# Tuning a nanobody against a pentapeptide repeat protein

The target is a pentapeptide repeats family protein from Streptomycetaceae, possibly a single domain of it.

Target sequence: MDRQQGHPRRLPRLQADGRHAEDVTLDDVLFENCKLDYSTFTRVRTVGPLIFSQCFLRETTFDAADLSTAAFEGCDLRLAEFGGGTYRHLDLRGNDLSQLRGLASLKQVIIDHGQTPQLAEALAAELDVTYGEDLDDK

Starting nanobody: QVQLVESGGGLVQPGGRLRLSCAASGFTSGLKMMQWYRQSPGTERELVAAIWLIWGDIDYGDSVKGRFTISRDNAKTTVYLEMNSLKPEDTATYYCSALGRFTQYWGRGTQVTVSS

A model of the two together, with the target as the first chain:
Amino acid sequence: MDRQQGHPRRLPRLQADGRHAEDVTLDDVLFENCKLDYSTFTRVRTVGPLIFSQCFLRETTFDAADLSTAAFEGCDLRLAEFGGGTYRHLDLRGNDLSQLRGLASLKQVIIDHGQTPQLAEALAAELDVTYGEDLDDK
Amino acid sequence: QVQLVESGGGLVQPGGRLRLSCAASGFTSGLKMMQWYRQSPGTERELVAAIWLIWGDIDYGDSVKGRFTISRDNAKTTVYLEMNSLKPEDTATYYCSALGRFTQYWGRGTQVTVSS
Repeated sequence: MDRQQGHPRRLPRLQADGRHAEDVTLDDVLFENCKLDYSTFTRVRTVGPLIFSQCFLRETTFDAADLSTAAFEGCDLRLAEFGGGTYRHLDLRGNDLSQLRGLASLKQVIIDHGQTPQLAEALAAELDVTYGEDLDDK
Repeated sequence: QVQLVESGGGLVQPGGRLRLSCAASGFTSGLKMMQWYRQSPGTERELVAAIWLIWGDIDYGDSVKGRFTISRDNAKTTVYLEMNSLKPEDTATYYCSALGRFTQYWGRGTQVTVSS
């Protein structure tokens, strides 16, 4: 397996700044140690492995994507958003999920059991819940 | 490592039937999906069928829908491809593939020839 630090092994067509991918199919692509904060991946479809390993993906948007063969591992996913697509079988093990957005789209994803409270926290934020402790003077 | 061994290929007349098998061995507990691909000389490799091992979802390539069936034997980590109503256009080398979390594994392939 050939990997390049900070660059994909197989290069899809990206916009000039490397922060926008639209209407591309990804097959056997590795993003390793990439700084992809604020990126957009619109209508991206996977047909083979797509791996984000140790990437910075803060506030990155995946919109109308099919990420069924994708895996994220050790990534910064704060405020990343998954919307409008198919994320069935997406592998999210090994990440902090407590600040994800777009949770309604994440049907049939793969997580570790210990990540369940992280999804609950993310959902609470998405629903703008009020914690009763915040109403008390502590 | 995962090793994949295909079997069951051969020569068959148009309209005929074949059943391919793919046995996975090695460190198979982490596999998420097993697939069949095919390739004829001078063409790109084409997805034929896929089965997801966690929830059992199945996908087929458009050219084989309704004619081919993928299935598996959970106890043995073996997948099968039942090919019915075979056409000369189905002639190809058929490859088994398995997807783990980070790695896609490939078998060596088995030849299927559909000819009168």

The site spans strands and loops of the target, including a nonpolar patch around Pro49 and Ile51 and a charged region around Asp91 and Arg93. The binder approaches with all three CDR loops. Numbering is sequential along each chain rather than by an antibody scheme.

All structures and binding effects here are computed, not measured. Each trial alters the binder and is compared with the current lead, initially the starting nanobody.

## 1. Arg101→Ile and Thr103→Ala

Is this CDR3 variant worth pursuing for binding?

Result: No, it is predicted to bind far worse. Arg101 forms a salt bridge with target Asp91 and hydrogen bonds to the backbone of Phe72 and Arg93, while Thr103 has no steady partner. Isoleucine cannot make those polar links, but the variant has no reliable pose, and neither swap can be blamed alone.

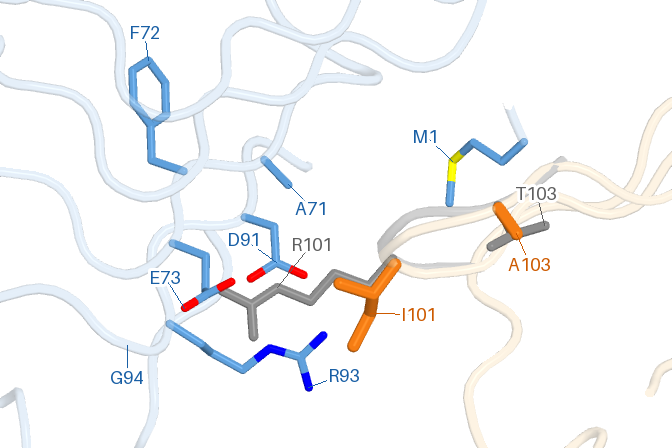
Arg101→Ile and Thr103→Ala overlaid on the earlier pose near target Phe72, Asp91 and Arg93, with old side chains gray, new ones orange and target residues blue. Throughout, dashed lines are the polar contacts of just the one model drawn; the text counts only contacts that most of the models share.

## 2. Leu99→Tyr and Gln104→Tyr

If these CDR3 swaps were adopted, would they be worth keeping?

Result: No, predicted binding declines sharply. Both original residues rest on target Pro49, and Leu99 also meets Thr69. Two aromatic rings may crowd this patch, though no dependable pose emerges to show it.

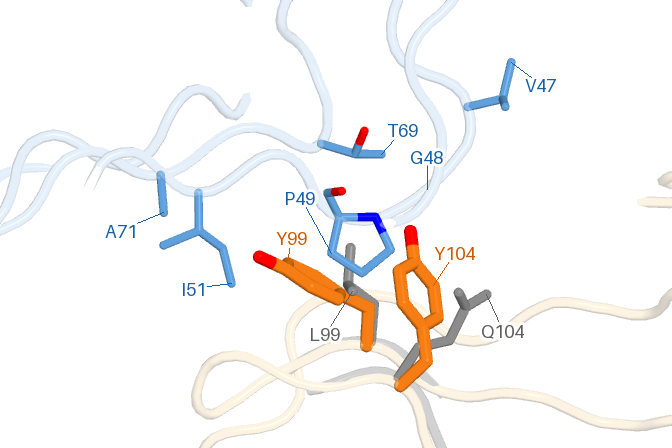
Leu99→Tyr and Gln104→Tyr overlaid on the earlier pose near target Pro49 and Thr69.

## 3. Arg101→Trp

Can this CDR3 swap be regarded as beneficial for engaging the target?

Result: No, it is predicted to be highly detrimental. The variant's placement is uncertain. A broad, rigid ring may fit poorly where slender arginine lies against target Asp91 and Arg93.

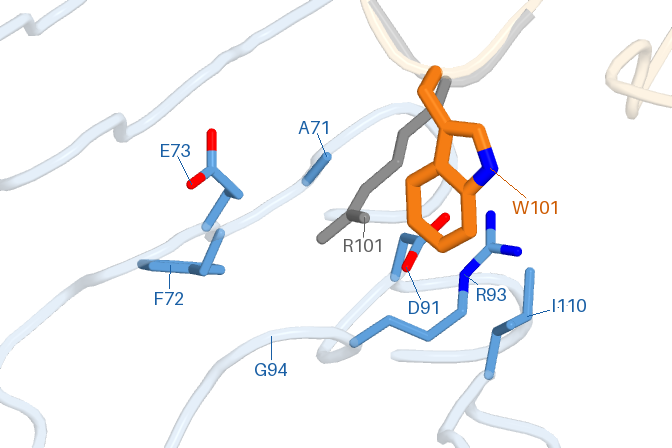
Arg101→Trp overlaid on the earlier pose near target Asp91 and Arg93.

## 4. Arg101→Ala

Is the variant with alanine here worth pursuing?

Result: No, modelled binding is far weaker, with no trustworthy pose. A methyl group can replace neither arginine's reach nor its polar bonds to the target, so excess bulk is unlikely to be this position's only concern.

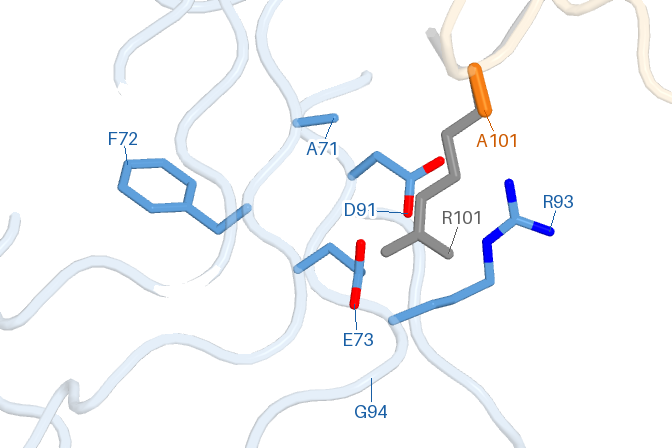
Arg101→Ala overlaid on the earlier pose near target Phe72, Asp91 and Arg93.

## 5. Arg101→His

If histidine were adopted at this position, would it be worth keeping?

Result: No, predicted binding drops steeply, and the pose is unresolved. Histidine can form hydrogen bonds, but its short, stiff side chain may not reach arginine's partners on the target.

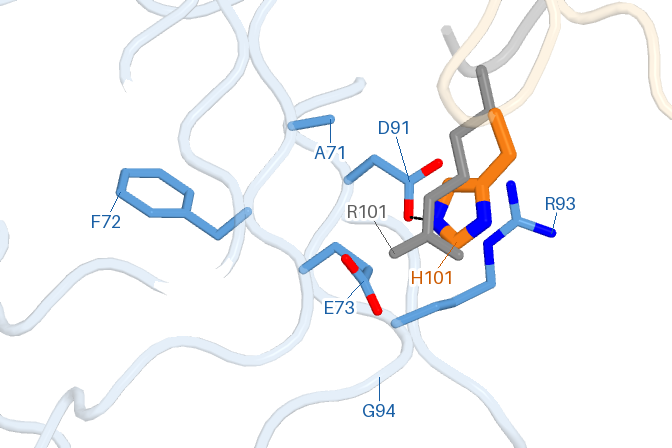
Arg101→His with target Phe72, Asp91 and Arg93.

## 6. Phe102→Leu

Can this CDR3 swap be counted as beneficial?

Result: No, it is predicted to be detrimental. Phe102 lies against Ile51 and Glu73 on the target's strands, whereas the leucine variant cannot be placed with confidence. Both residues are hydrophobic, so the ring's broad, flat face may be what matters.

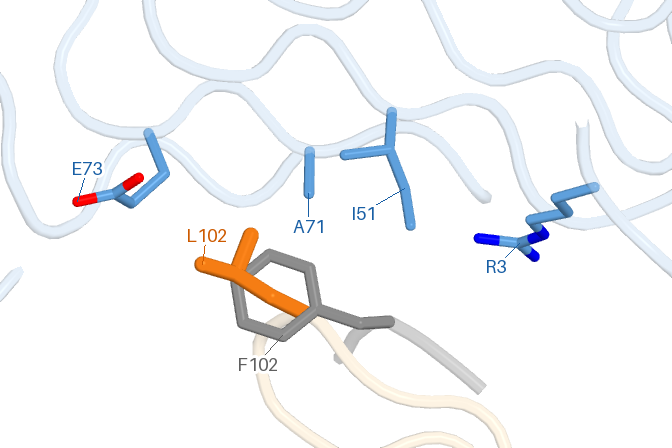
Phe102→Leu with target Ile51, Ala71 and Glu73.

## 7. Trp55→Asp

Is this CDR2 variant worth pursuing for binding?

Result: Yes, it is predicted to bind better and becomes the current lead. Tryptophan leans on target His89 and Gln108. Aspartate keeps the His89 contact and adds a hydrogen bond to it, while binder Asp57 loses its own bond and packing there. A short hydrogen-bond acceptor seems to suit this histidine better than a large ring does.

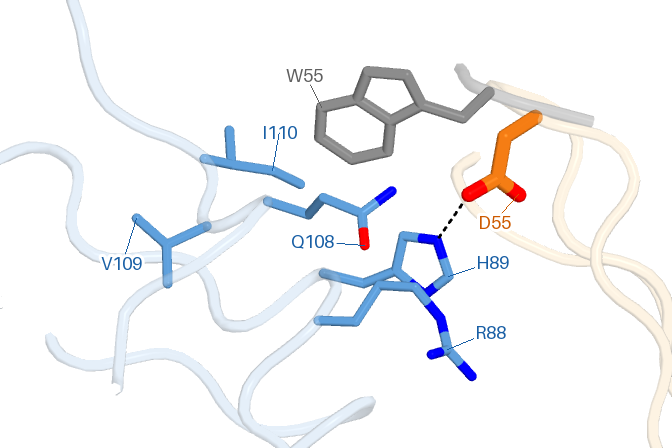
Trp55→Asp with target Arg88, His89 and Gln108.

## 8. Asp55→Met

If methionine were adopted at the same position, would it be worth keeping?

Result: No, predicted binding declines, so Asp55 stays. Methionine packs against target His89 and Ile110 but gives up the hydrogen bond, and the pose shifts. Binder Asp57 regains its bond to His89, and binder Asp59 pairs with target Arg88, yet these gains apparently do not compensate.

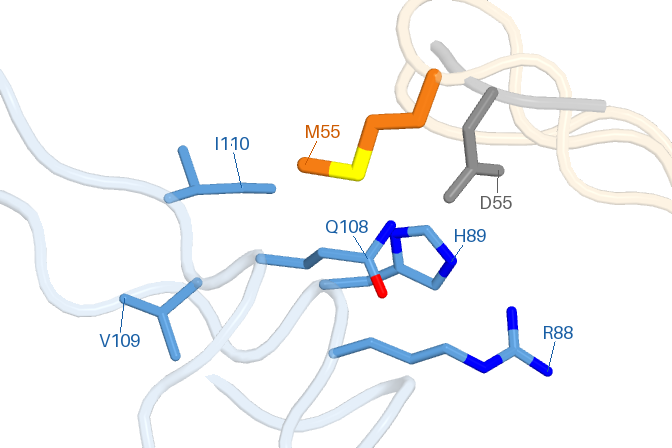
Asp55→Met with target Arg88, His89 and Ile110.

## 9. Arg101→Met

Can this CDR3 swap be regarded as helpful for engaging the target?

Result: No, it is predicted to be very harmful, and no convincing pose is found. In the current lead, Arg101 still pairs with target Asp91 and bonds to the Arg93 backbone. Methionine is also long and flexible but lacks a polar tip, suggesting that shape alone is insufficient.

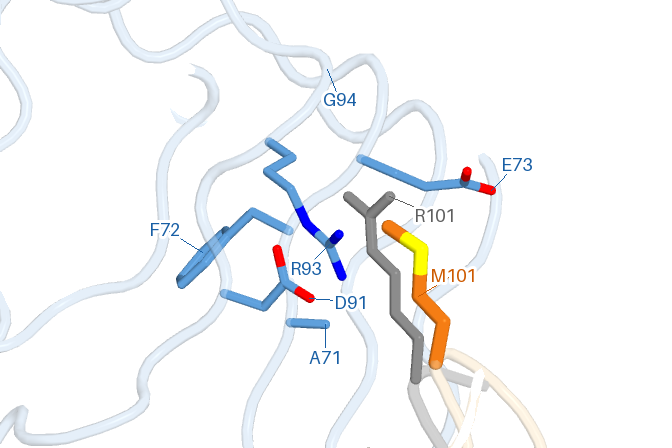
Arg101→Met with target Asp91 and Arg93.

## 10. Leu31→Ile and Arg101→Gln

Is this combined CDR1 and CDR3 variant worth pursuing?

Result: Yes, it is predicted to bind better, and both swaps enter the current lead. Position 31 has no steady target contact before or after. Gln101 still packs against target Asp91 and Arg93, losing the salt bridge and backbone bond but also the positive charge close to Arg93.

Elsewhere, binder Leu47, Asp57 and Phe102 gain contacts with target Val47, His89 and Ala71, respectively. A neutral, polar side chain may suit the mixed charges around position 101, but neither swap is tested alone.

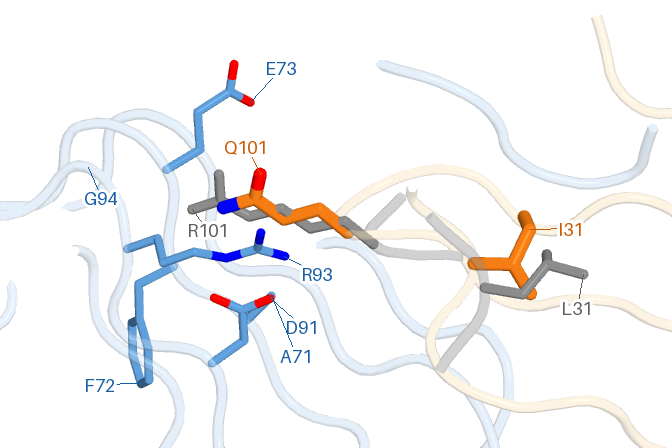
Leu31→Ile and Arg101→Gln, with target Ala71, Asp91 and Arg93.

## 11. Asp55→Gly and Leu99→Ile

If these CDR2 and CDR3 swaps were adopted, would they be worth keeping?

Result: No, computed binding falls greatly, leaving no reliable pose. Glycine removes the side chain that bonds to target His89, while isoleucine moves a branch closer to the backbone where leucine meets target Pro49 and Thr69. Either or both could be responsible.

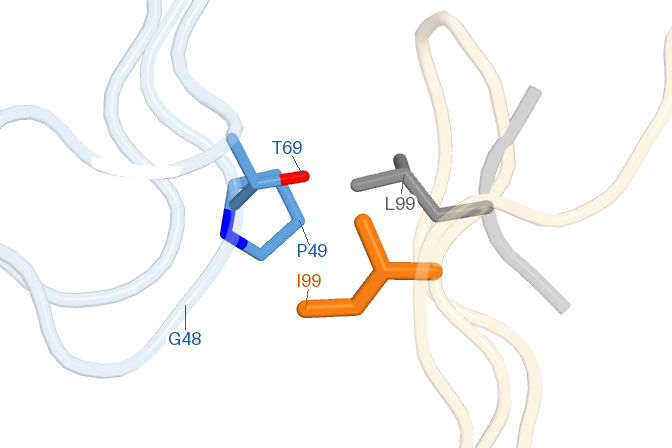
Leu99→Ile with target Gly48, Pro49 and Thr69.

## 12. Leu99→Phe

Can this CDR3 swap be considered beneficial?

Result: No, it is predicted to be strongly detrimental, and the binder's placement becomes uncertain. Phenylalanine keeps the hydrophobic character, so the surface at target Pro49 and Thr69 may need leucine's particular size and shape.

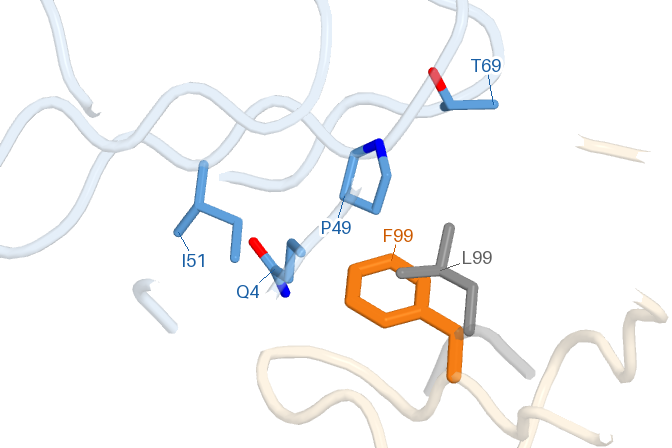
Leu99→Phe with target Pro49, Ile51 and Thr69.

## 13. Gln101→Lys

Is this CDR3 variant worth pursuing for binding?

Result: No, it is predicted to bind far worse. Lysine keeps glutamine's packing partners and adds salt bridges to target Glu73 and Asp91, a bond to the Arg93 backbone and contact with Ala71. However, it puts positive charge near Arg93 again, and the pose shifts. Binder Phe102 loses target Ile51 and Ala71, and binder Leu47 loses target Val47. These costs appear to outweigh the new bonds.

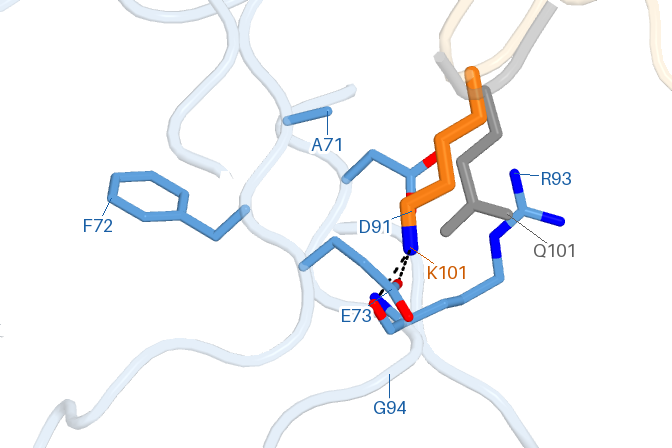
Gln101→Lys with target Glu73, Asp91 and Arg93.

## 14. Tyr105→Leu

If this swap at the end of CDR3 were adopted, would it be worth keeping?

Result: No, predicted binding declines. Tyrosine has no steady target partner, and leucine only grazes target Gln5. Binder Leu47 and Phe102 lose contact with target Val47 and Phe72, respectively, hinting at an indirect effect.

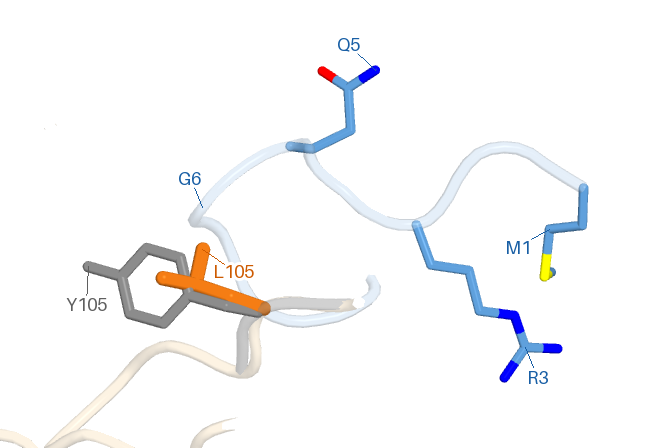
Tyr105→Leu with target Met1, Arg3 and Gln5.

## 15. Tyr105→Glu

Can glutamate at the same position be regarded as beneficial?

Result: No, it is predicted to be inconsequential, so Tyr105 stays. Neither side chain touches the target consistently, although the pose shifts and binder Leu47 leaves target Val47. The contacts do not clearly explain why glutamate is tolerated when leucine is not.

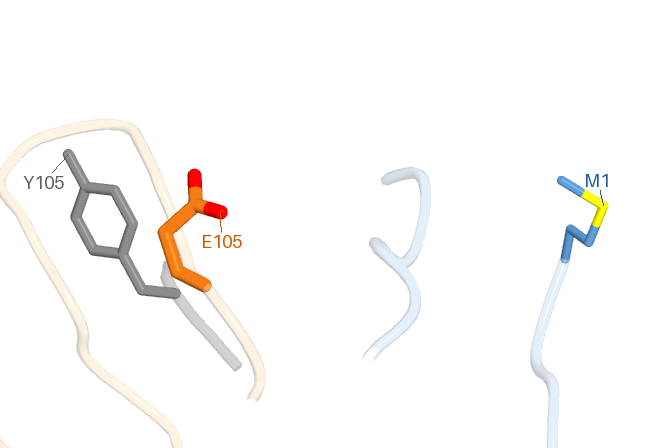
Tyr105→Glu with target Met1.

## 16. Met33→Arg

Is this CDR1 variant worth pursuing for binding?

Result: Yes, it is predicted to bind far better and becomes the current lead. Methionine only brushes target Thr69, whereas arginine hydrogen-bonds to the backbone of target Val47. Its long side chain carries donors well suited to a loop's carbonyl oxygen, which plausibly outweighs the lost contact between binder Ile54 and target Ile110.

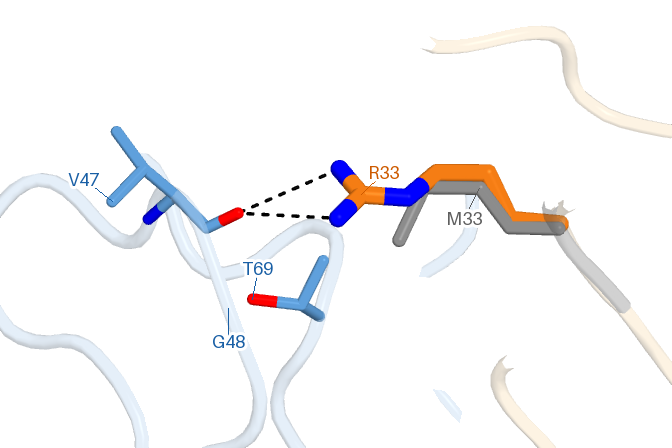
Met33→Arg with target Val47, Gly48 and Thr69.

## The best design

The best design carries Leu31→Ile, Met33→Arg, Trp55→Asp and Arg101→Gln. It has a confidently modelled interface and is predicted to bind far better than the starting nanobody.

Final nanobody: QVQLVESGGGLVQPGGRLRLSCAASGFTSGIKRMQWYRQSPGTERELVAAIWLIDGDIDYGDSVKGRFTISRDNAKTTVYLEMNSLKPEDTATYYCSALGQFTQYWGRGTQVTVSS

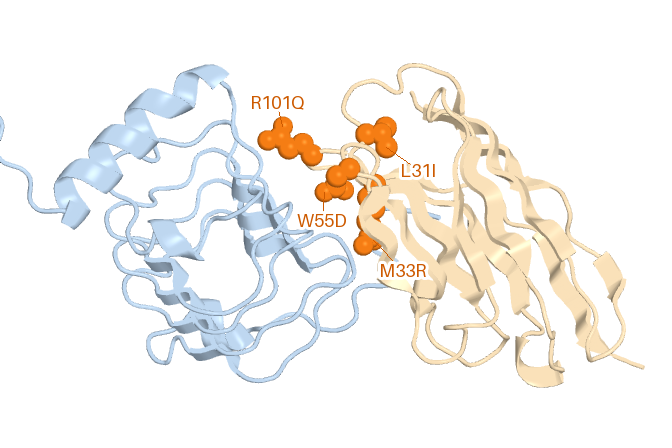
The whole final complex, with the target pale blue, the binder pale orange and the changed side chains as orange spheres.

## What this target wants

The predictions favor well-placed polar groups: binder Arg33 reaching the target's Val47 backbone, and Asp55 bonding to target His89. At binder position 101 they favor neutral, polar glutamine beside target Asp91 and Arg93, though it is tested only alongside Ile31. For packing, they favor leucine at binder position 99, against target Pro49 and Thr69, and phenylalanine at 102, across target Ile51, Ala71, Phe72 and Glu73.

The final model also pairs binder Lys32 and Asp57 with target Asp91 and Arg88. Binder Trp52 covers target Ser68, Thr69 and His89, and binder Gln104 meets target Pro49. From the framework, Tyr37 bonds to target Asp27 and Trp106 touches target Met1. No trial tests these residues individually.

In the binder, the predictions disfavor aromatic bulk at 99, leucine at 102 or 105, and large hydrophobic side chains at 55. At 101 they disfavor nonpolar residues, histidine and lysine, whose salt bridges come with lost packing nearby.